Minibinder variants against a putative anti-sigma factor from Brachyspira

The target was a putative anti-sigma factor from Brachyspira, and the sequence used may represent one domain of it. Its binding site was a largely hydrophobic helical surface, bordered by a strand and by polar loop residues. All structures and outcomes described here were predicted by computation, and none came from a binding experiment.

Target sequence: MSIEYCGNKVEKRLSLKIPSDRLLVPKVSNDFLDFLHSNGVKECDAFQIAFEEALTNAIIHGNNNDYNKNVSMYFYIDDEMIKVIIEDEGDGFDYFSAMICLTESQDNIYKDSGRGIFLISLYTDDFYFENNGRRIVIIKNRS

Starting binder, 69 residues: SVLEHQRRVFARAAAGEFTADEAQAHLERLRAAIEATEDPEERRALEKLFLAFVVVVIELREREEREQQ

The two are predicted to dock like this:
Amino acid sequence: MSIEYCGNKVEKRLSLKIPSDRLLVPKVSNDFLDFLHSNGVKECDAFQIAFEEALTNAIIHGNNNDYNKNVSMYFYIDDEMIKVIIEDEGDGFDYFSAMICLTESQDNIYKDSGRGIFLISLYTDDFYFENNGRRIVIIKNRS
Amino acid sequence: SVLEHQRRVFARAAAGEFTADEAQAHLERLRAAIEATEDPEERRALEKLFLAFVVVVIELREREEREQQ
């Protein structure tokens, strides 16, 4: 949607780049939680889970655990919303097929990649993919 | 429009008018509609609908499993 501008709006931006190592996810997630708390966001456990799932998807399914491929993260926060962009260096991710697999008549909801996307949908106010699935945007409203 | 049509199909699915298999077939047609849509804002609206629709299909399948007792 259109970008809203407010002359007295406070906006903070941060970026981070890590190798594709899932052992880094807990520390990065804790750093993200600290960033949210330092900006006055209190009830953020659900959004933190969505962030962890998105980061894990980028490492495992986007970059295929290739340590030489990085995951780039961009954090934007103002008085109205929190926006996180997570981008991998892979060949693209077919999230439609992953989500369709979840709708099959078995316990597919527990499949690793599809489950992560499903949790992201539950714990964010908005999310979408760009760049052929190499980039995911997750948004939480602060209203 | 494509978006208006797909929203009506979603509403019928959420109201329970379809079996899980029927709703899944509609979900796959929605995927095809997204792939055919070039306008970024319309595509994004359809993608948000797709994710909501996935939840409905999952709920329908879980309900049908319970009713098979």

On the target, the site took in helical residues Y95, F96, S97, M99, I100, L102, T103, I117 and F118, the strand from D126 to F129, and loop residues D94, E104 and S105. The binder met it with its second and third helices. Each round made one substitution in the running best, initially the starting binder, and was compared with it. A substitution was carried forward only if it ranked better.

Round 1 made L27Y in the binder's second helix, and it ranked worse. The leucine had only grazed target T103, and with tyrosine the binder could not be placed reliably on the target. The larger ring may have been hard to accommodate, though there was no dependable structure to confirm this.

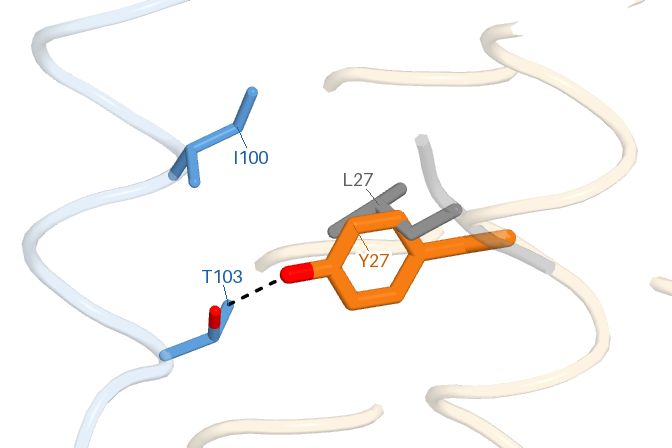
Binder L27Y near target I100 and T103, with the old side chain in gray, the new one in orange and target residues in blue. In every panel, a dashed line is a polar contact in that particular model; the text counts only contacts that most of the models share.

In round 2, K48H in the third helix left the ranking about the same. The lysine had rested against target D126 and formed a salt bridge with it, whereas histidine lay against target Y128. The new ring contact may have offset the lost charge pair. Lysine was retained.

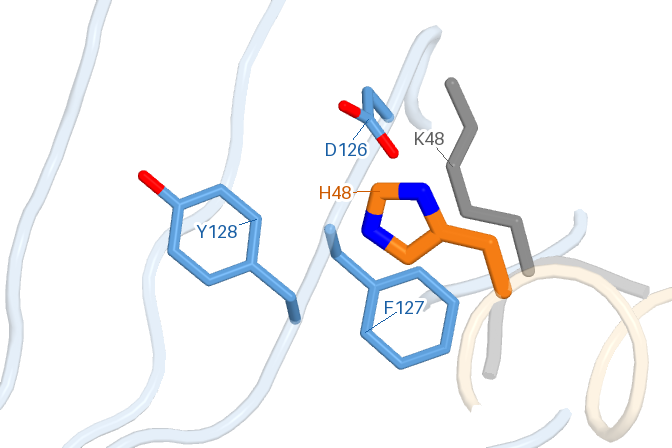
Binder K48H with target D126, F127 and Y128.

Round 3 tried V57Y in the third helix, which was inferior by the score. The valine had sat against target T103, and the tyrosine variant gave no trustworthy model of the complex. One possible reading is that a space suited to a small branched side chain could not take an aromatic ring.

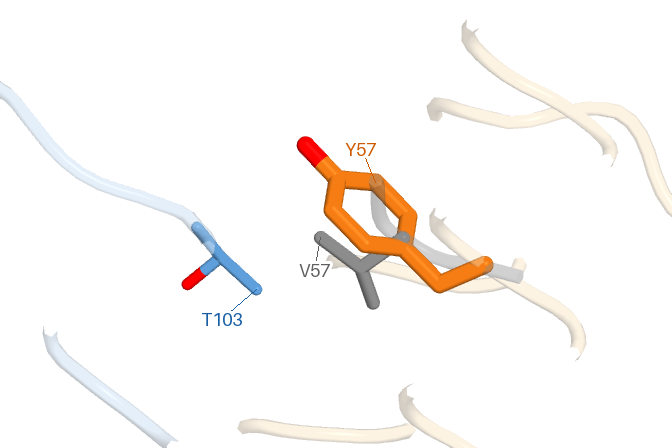
Binder V57Y beside target T103.

E65Q, near the end of the third helix, ranked about level in round 4 and was not kept. The glutamate had made no lasting contact with the target. Its neutral counterpart only brushed target S105, while binder K48 stopped packing against target D126. The charge at this peripheral position seemed to matter little.

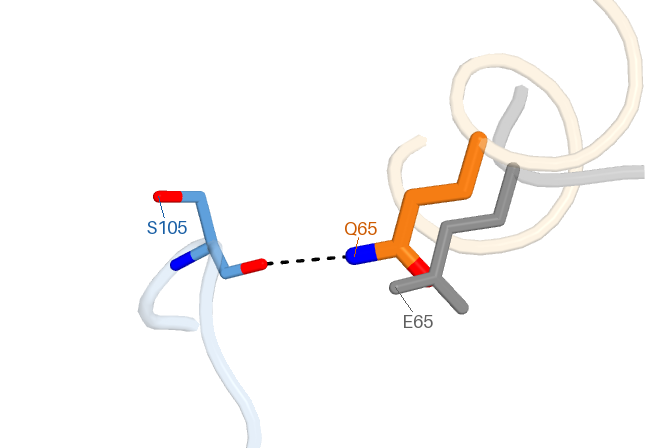
Binder E65Q near target S105.

Round 5 introduced V55P in the third helix, which ranked better and became the running best. Proline lay against target F118, as valine had. Elsewhere, binder R31 gained contact with target I100, while binder I34 and K48 lost their packing on target F96 and D126, respectively. These shifts did not clearly explain the gain. Proline lacks a backbone NH and often bends a helix, so it may have adjusted how this one met the site.

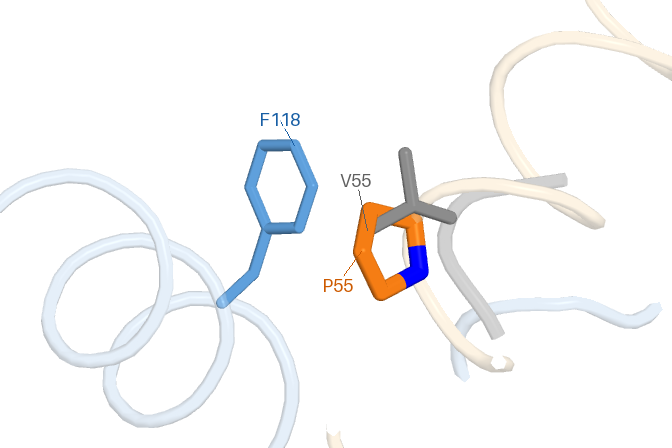
Binder V55P beside target F118.

In round 6, R61K in the third helix ranked worse. Arginine had hydrogen-bonded to the backbone of target T103 and lain along target E104 and S105. Lysine kept the bond but leaned on T103 instead. Binder Q24 and E28 lost packing contacts, although I34 regained target F96 and E47 bonded to target Y95. Arginine's broad, flat guanidinium group may have suited this edge better than a compact amine of the same charge.

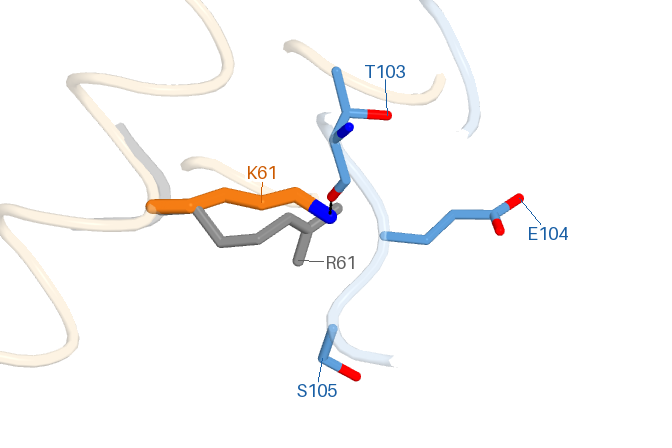
Binder R61K with target T103, E104 and S105.

Round 7 made L51F in the third helix. It ranked far better and joined V55P in the running best. Leucine had touched target M99, F127 and F129, and phenylalanine kept these while also reaching Y95 and I117. The larger ring probably filled the hydrophobic hollow between the target's helices and strand more completely. Binder E47 also gained a hydrogen bond and packing with target Y95, and binder I34 met target F96. Packing was lost between binder E28 and target I100, and between binder R61 and target E104.

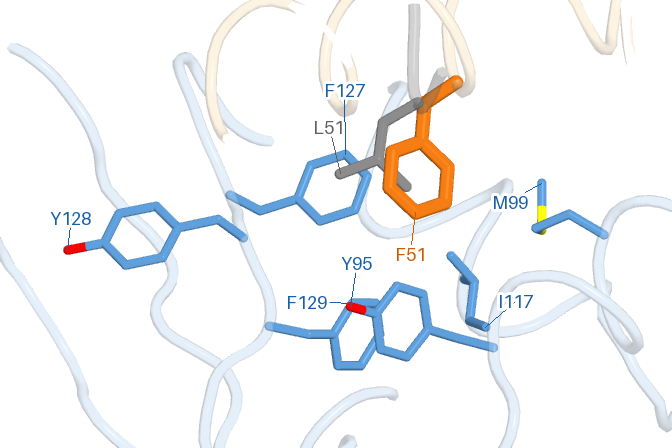
Binder L51F among target Y95, M99, I117, F127, Y128 and F129.

With E65Y in round 8, the ranking was essentially unchanged, so glutamate stayed. It had been just within reach of target S105, and tyrosine found no stable partner. Together with the glutamine result, this suggested that binder position 65 lay outside the working interface.

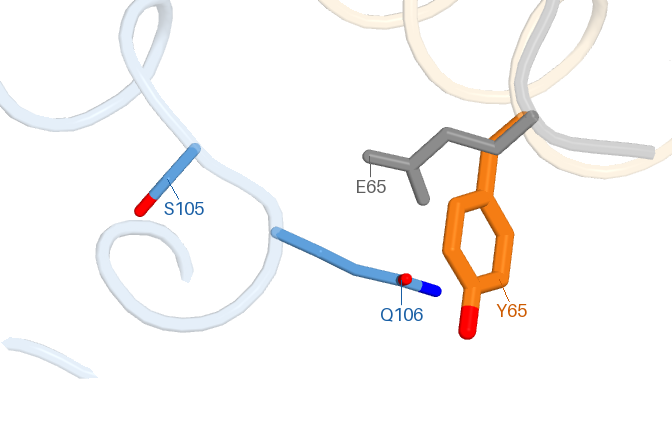
Binder E65Y near target S105 and Q106.

Round 9 tested E47D in the third helix, and the variant was inferior by the score. Glutamate had hydrogen-bonded to target Y95 and packed against both Y95 and F96, but aspartate only skimmed them. Since the charge was the same, the likely cause was the reach lost with one methylene group.

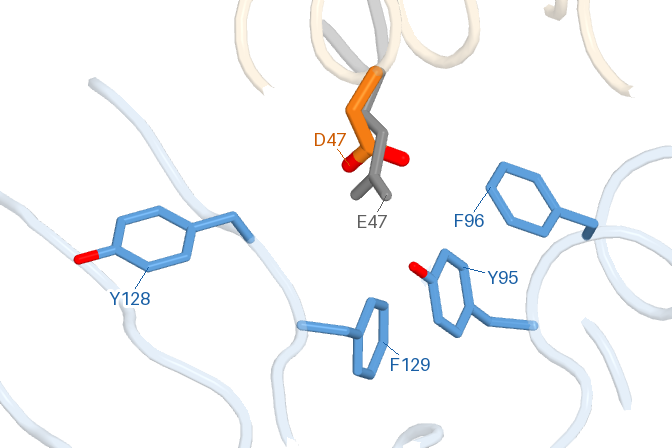
Binder E47D with target Y95, F96, Y128 and F129.

L27H, in the second helix, ranked far worse in round 10. Leucine and histidine alike made only glancing contact with target I100 and T103. Binder I58 lost target L102, while binder E28 and V54 picked up target I100 and F118, respectively. The contacts did not account for so large a drop. As tyrosine had also fared poorly, the position may have preferred an aliphatic side chain to a ring with polar atoms.

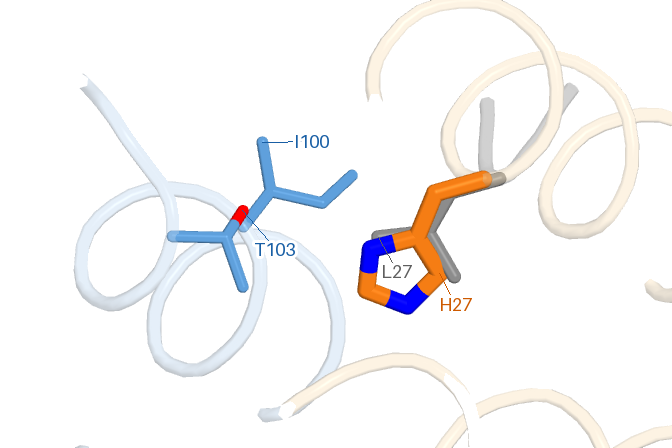
Binder L27H near target I100 and T103.

In round 11, R61Y ranked worse. Tyrosine rested against target T103 but lacked arginine's hydrogen bond to that residue's backbone, and binder V54 also lost touch with T103. A rigid, neutral ring was apparently a poor replacement for a long, charged donor where the target's helix gave way to a loop.

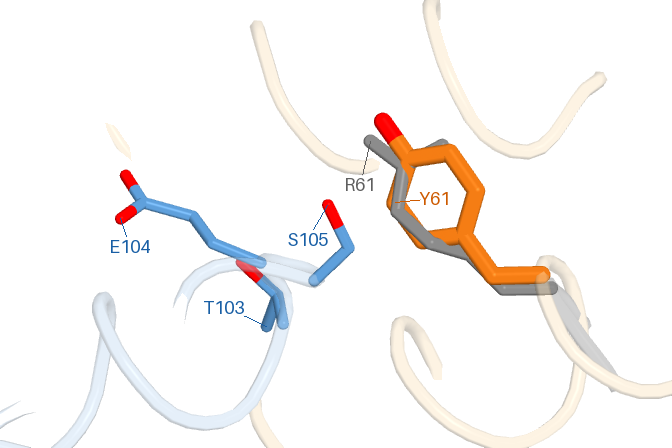
Binder R61Y with target T103, E104 and S105.

Round 12 brought R44H, early in the third helix, and it was inferior by the score. Both side chains lay against target Y128, but arginine's salt bridge to target D126 became a hydrogen bond with histidine. Binder V54 again lost target T103. Histidine is shorter and mostly uncharged, so it probably complemented the acidic strand residue less well.

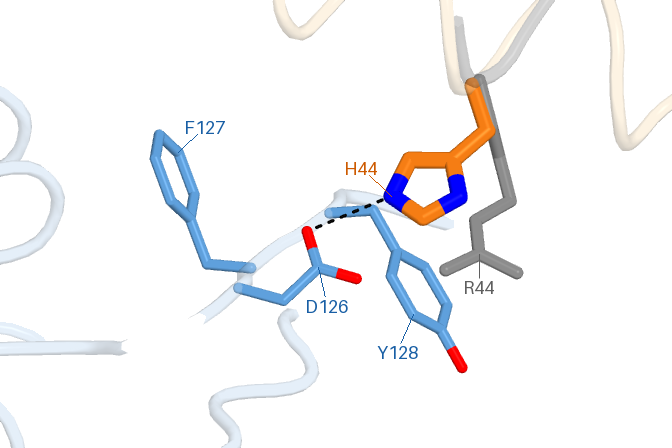
Binder R44H with target D126, F127 and Y128.

The substitution in round 13 was R31H in the second helix, which ranked worse. Arginine had formed a salt bridge with target D94, hydrogen-bonded to S97 and lain against F96. Histidine touched target F96, S97 and I100 but made neither polar link. Binder E47 and F51 also lost target Y95, though F51 gained F96 and binder E28 gained I100. The added packing seemingly could not repay those losses.

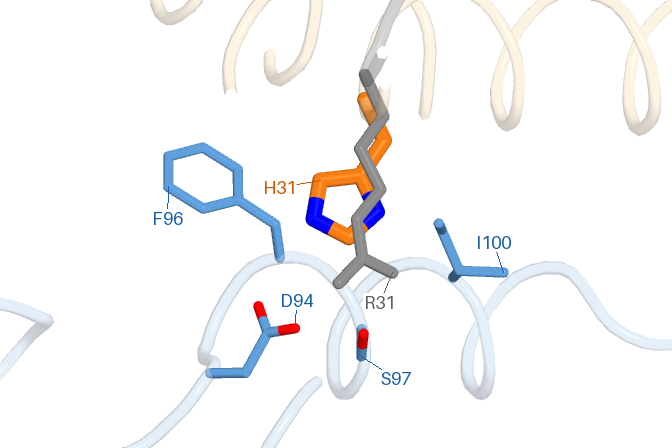
Binder R31H with target D94, F96, S97 and I100.

Round 14 reversed a charge with E47K, and the design ranked far worse. Lysine stayed against target F96 but gave up both the hydrogen bond and the packing with Y95. Binder E28 gained target I100, and binder V54 lost target T103. Read alongside E47D, this suggested that the position needed a hydrogen-bond acceptor on a side chain long enough to reach the tyrosine.

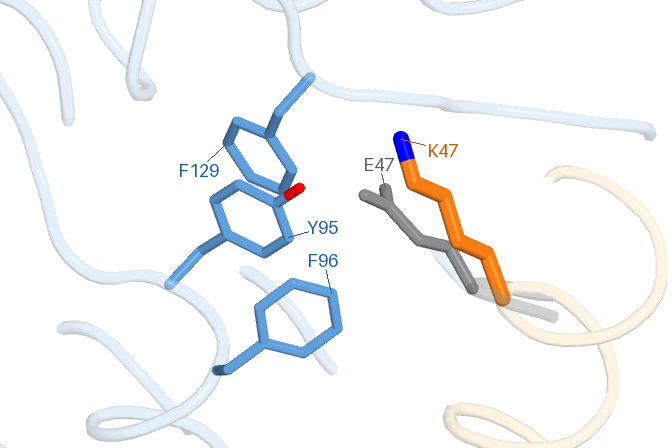
Binder E47K with target Y95, F96 and F129.

In round 15, V57L was far inferior by the score. Leucine touched target T103 just as valine had, but binder Q24 lost its hydrogen bond to T103, binder V54 its packing there, and binder F50 its contact with target M99. Both larger residues tried at position 57 had now ranked worse, suggesting that extra bulk disturbed the seating of the surrounding side chains.

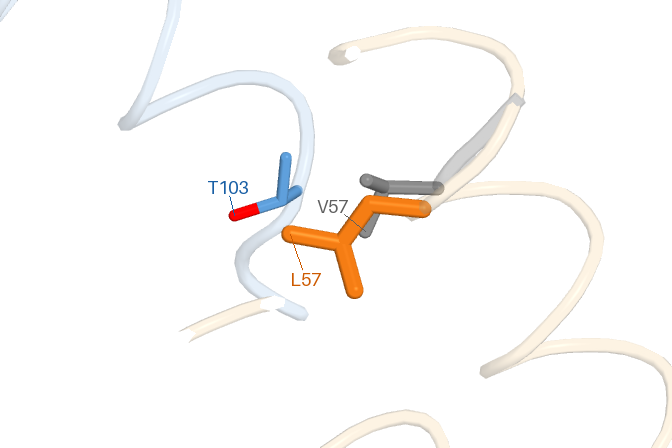
Binder V57L beside target T103.

R61N ranked far worse in round 16. Asparagine preserved the hydrogen bond to the backbone of target T103, and nothing changed elsewhere, so the contacts left the result unexplained. Across lysine, tyrosine and asparagine, neither charge, bulk nor that bond appeared sufficient to stand in for arginine.

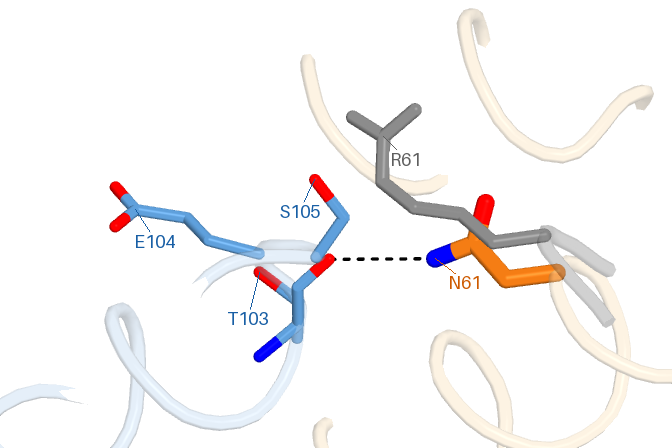
Binder R61N with target T103, E104 and S105.

Round 17 made F50V in the third helix, which ranked far worse. Phenylalanine had spanned target F96, M99 and I100, whereas valine reached only F96. Binder R31 and E47 lost packing on target F96 and Y95, respectively, and the salt bridge from binder R44 to target D126 disappeared. Removing the ring probably left a gap in the hydrophobic center and unsettled the contacts around it.

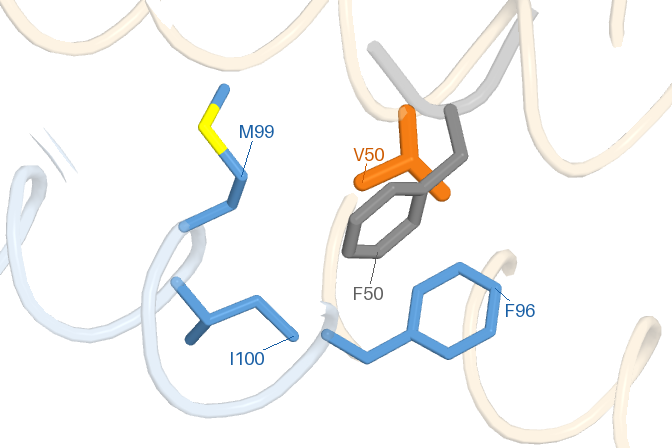
Binder F50V with target F96, M99 and I100.

In round 18, E28I in the second helix was superior by the score and was carried into the running best. Glutamate had only grazed target I100. Isoleucine packed against it, and neighboring binder L27 now did too, although binder V54 lost target T103. A branched hydrocarbon was plausibly a better partner for this nonpolar residue than a carboxylate that favors water.

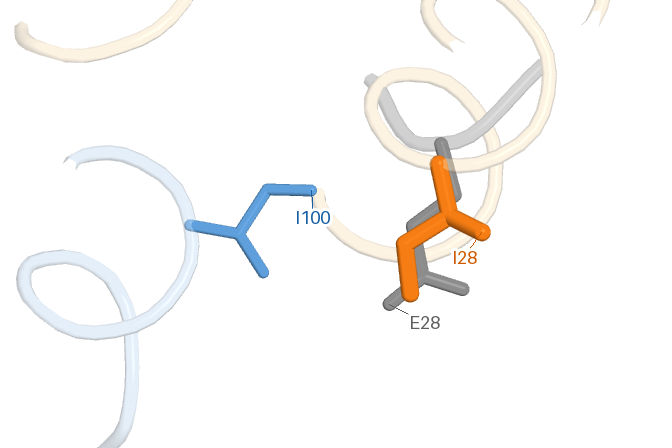
Binder E28I beside target I100.

Round 19 restored the starting leucine with F51L, and the result ranked far worse. Leucine held on to target M99 and F127 but lost Y95, I117 and F129. Binder E47 lost its bond and packing with Y95, and binder E35 came close to the like charge of target D94. This mirrored round 7 and supported the idea that the ring both filled the hollow and helped position E47.

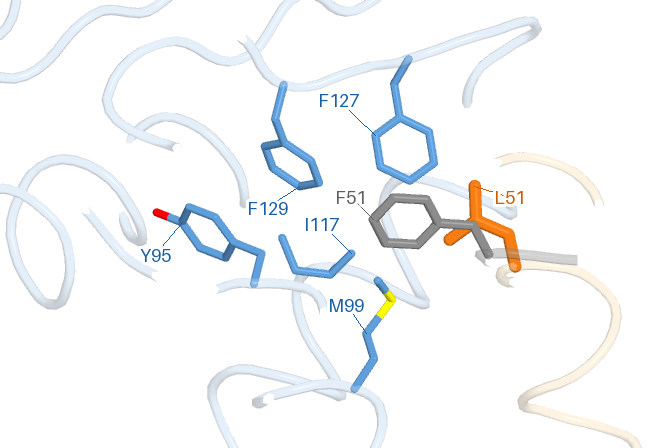
Binder F51L among target Y95, M99, I117, F127 and F129.

The best design overall was the one from round 18, carrying E28I/L51F/V55P. It ranked far better than the start, and its interface was predicted with confidence.

Final binder: SVLEHQRRVFARAAAGEFTADEAQAHLIRLRAAIEATEDPEERRALEKLFFAFVPVVIELREREEREQQ

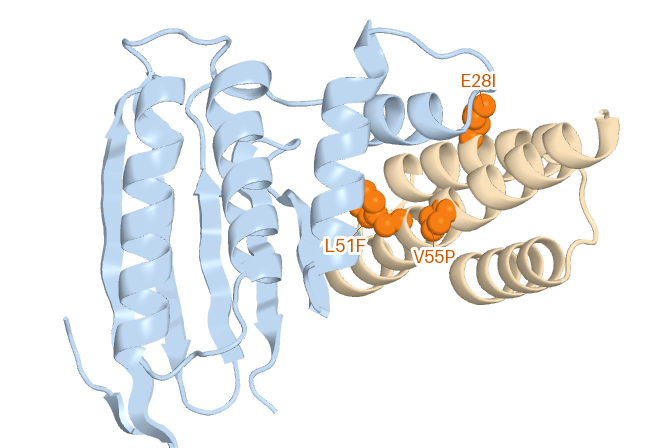
The whole final complex, with the target in pale blue, the binder in pale orange and the side chains that differ from the start as orange spheres.

Against this target, the predictions favored an aromatic center on the binder, with F50 across target F96, M99 and I100, and F51 reaching between the target's helices and strand. Around it they favored aliphatic side chains, with binder L27 and I28 against target I100 and a compact V57 against target T103. Proline was preferred to valine at binder position 55, for reasons that remained unclear. Binder Q24, I34, V54 and I58 also contacted the target but were never varied.

At the rim, the predictions favored long, charged side chains matched to their partners: binder R31 for target D94 and S97, R44 for target D126, E47 for target Y95, and R61 for the backbone of target T103. They disfavored smaller residues at binder positions 50 and 51, larger ones at 57, polar rings at 27, and even conservative rim substitutions such as E47D and R61K. Binder positions 48 and 65 tolerated the substitutions tried, without any gain in predicted binding.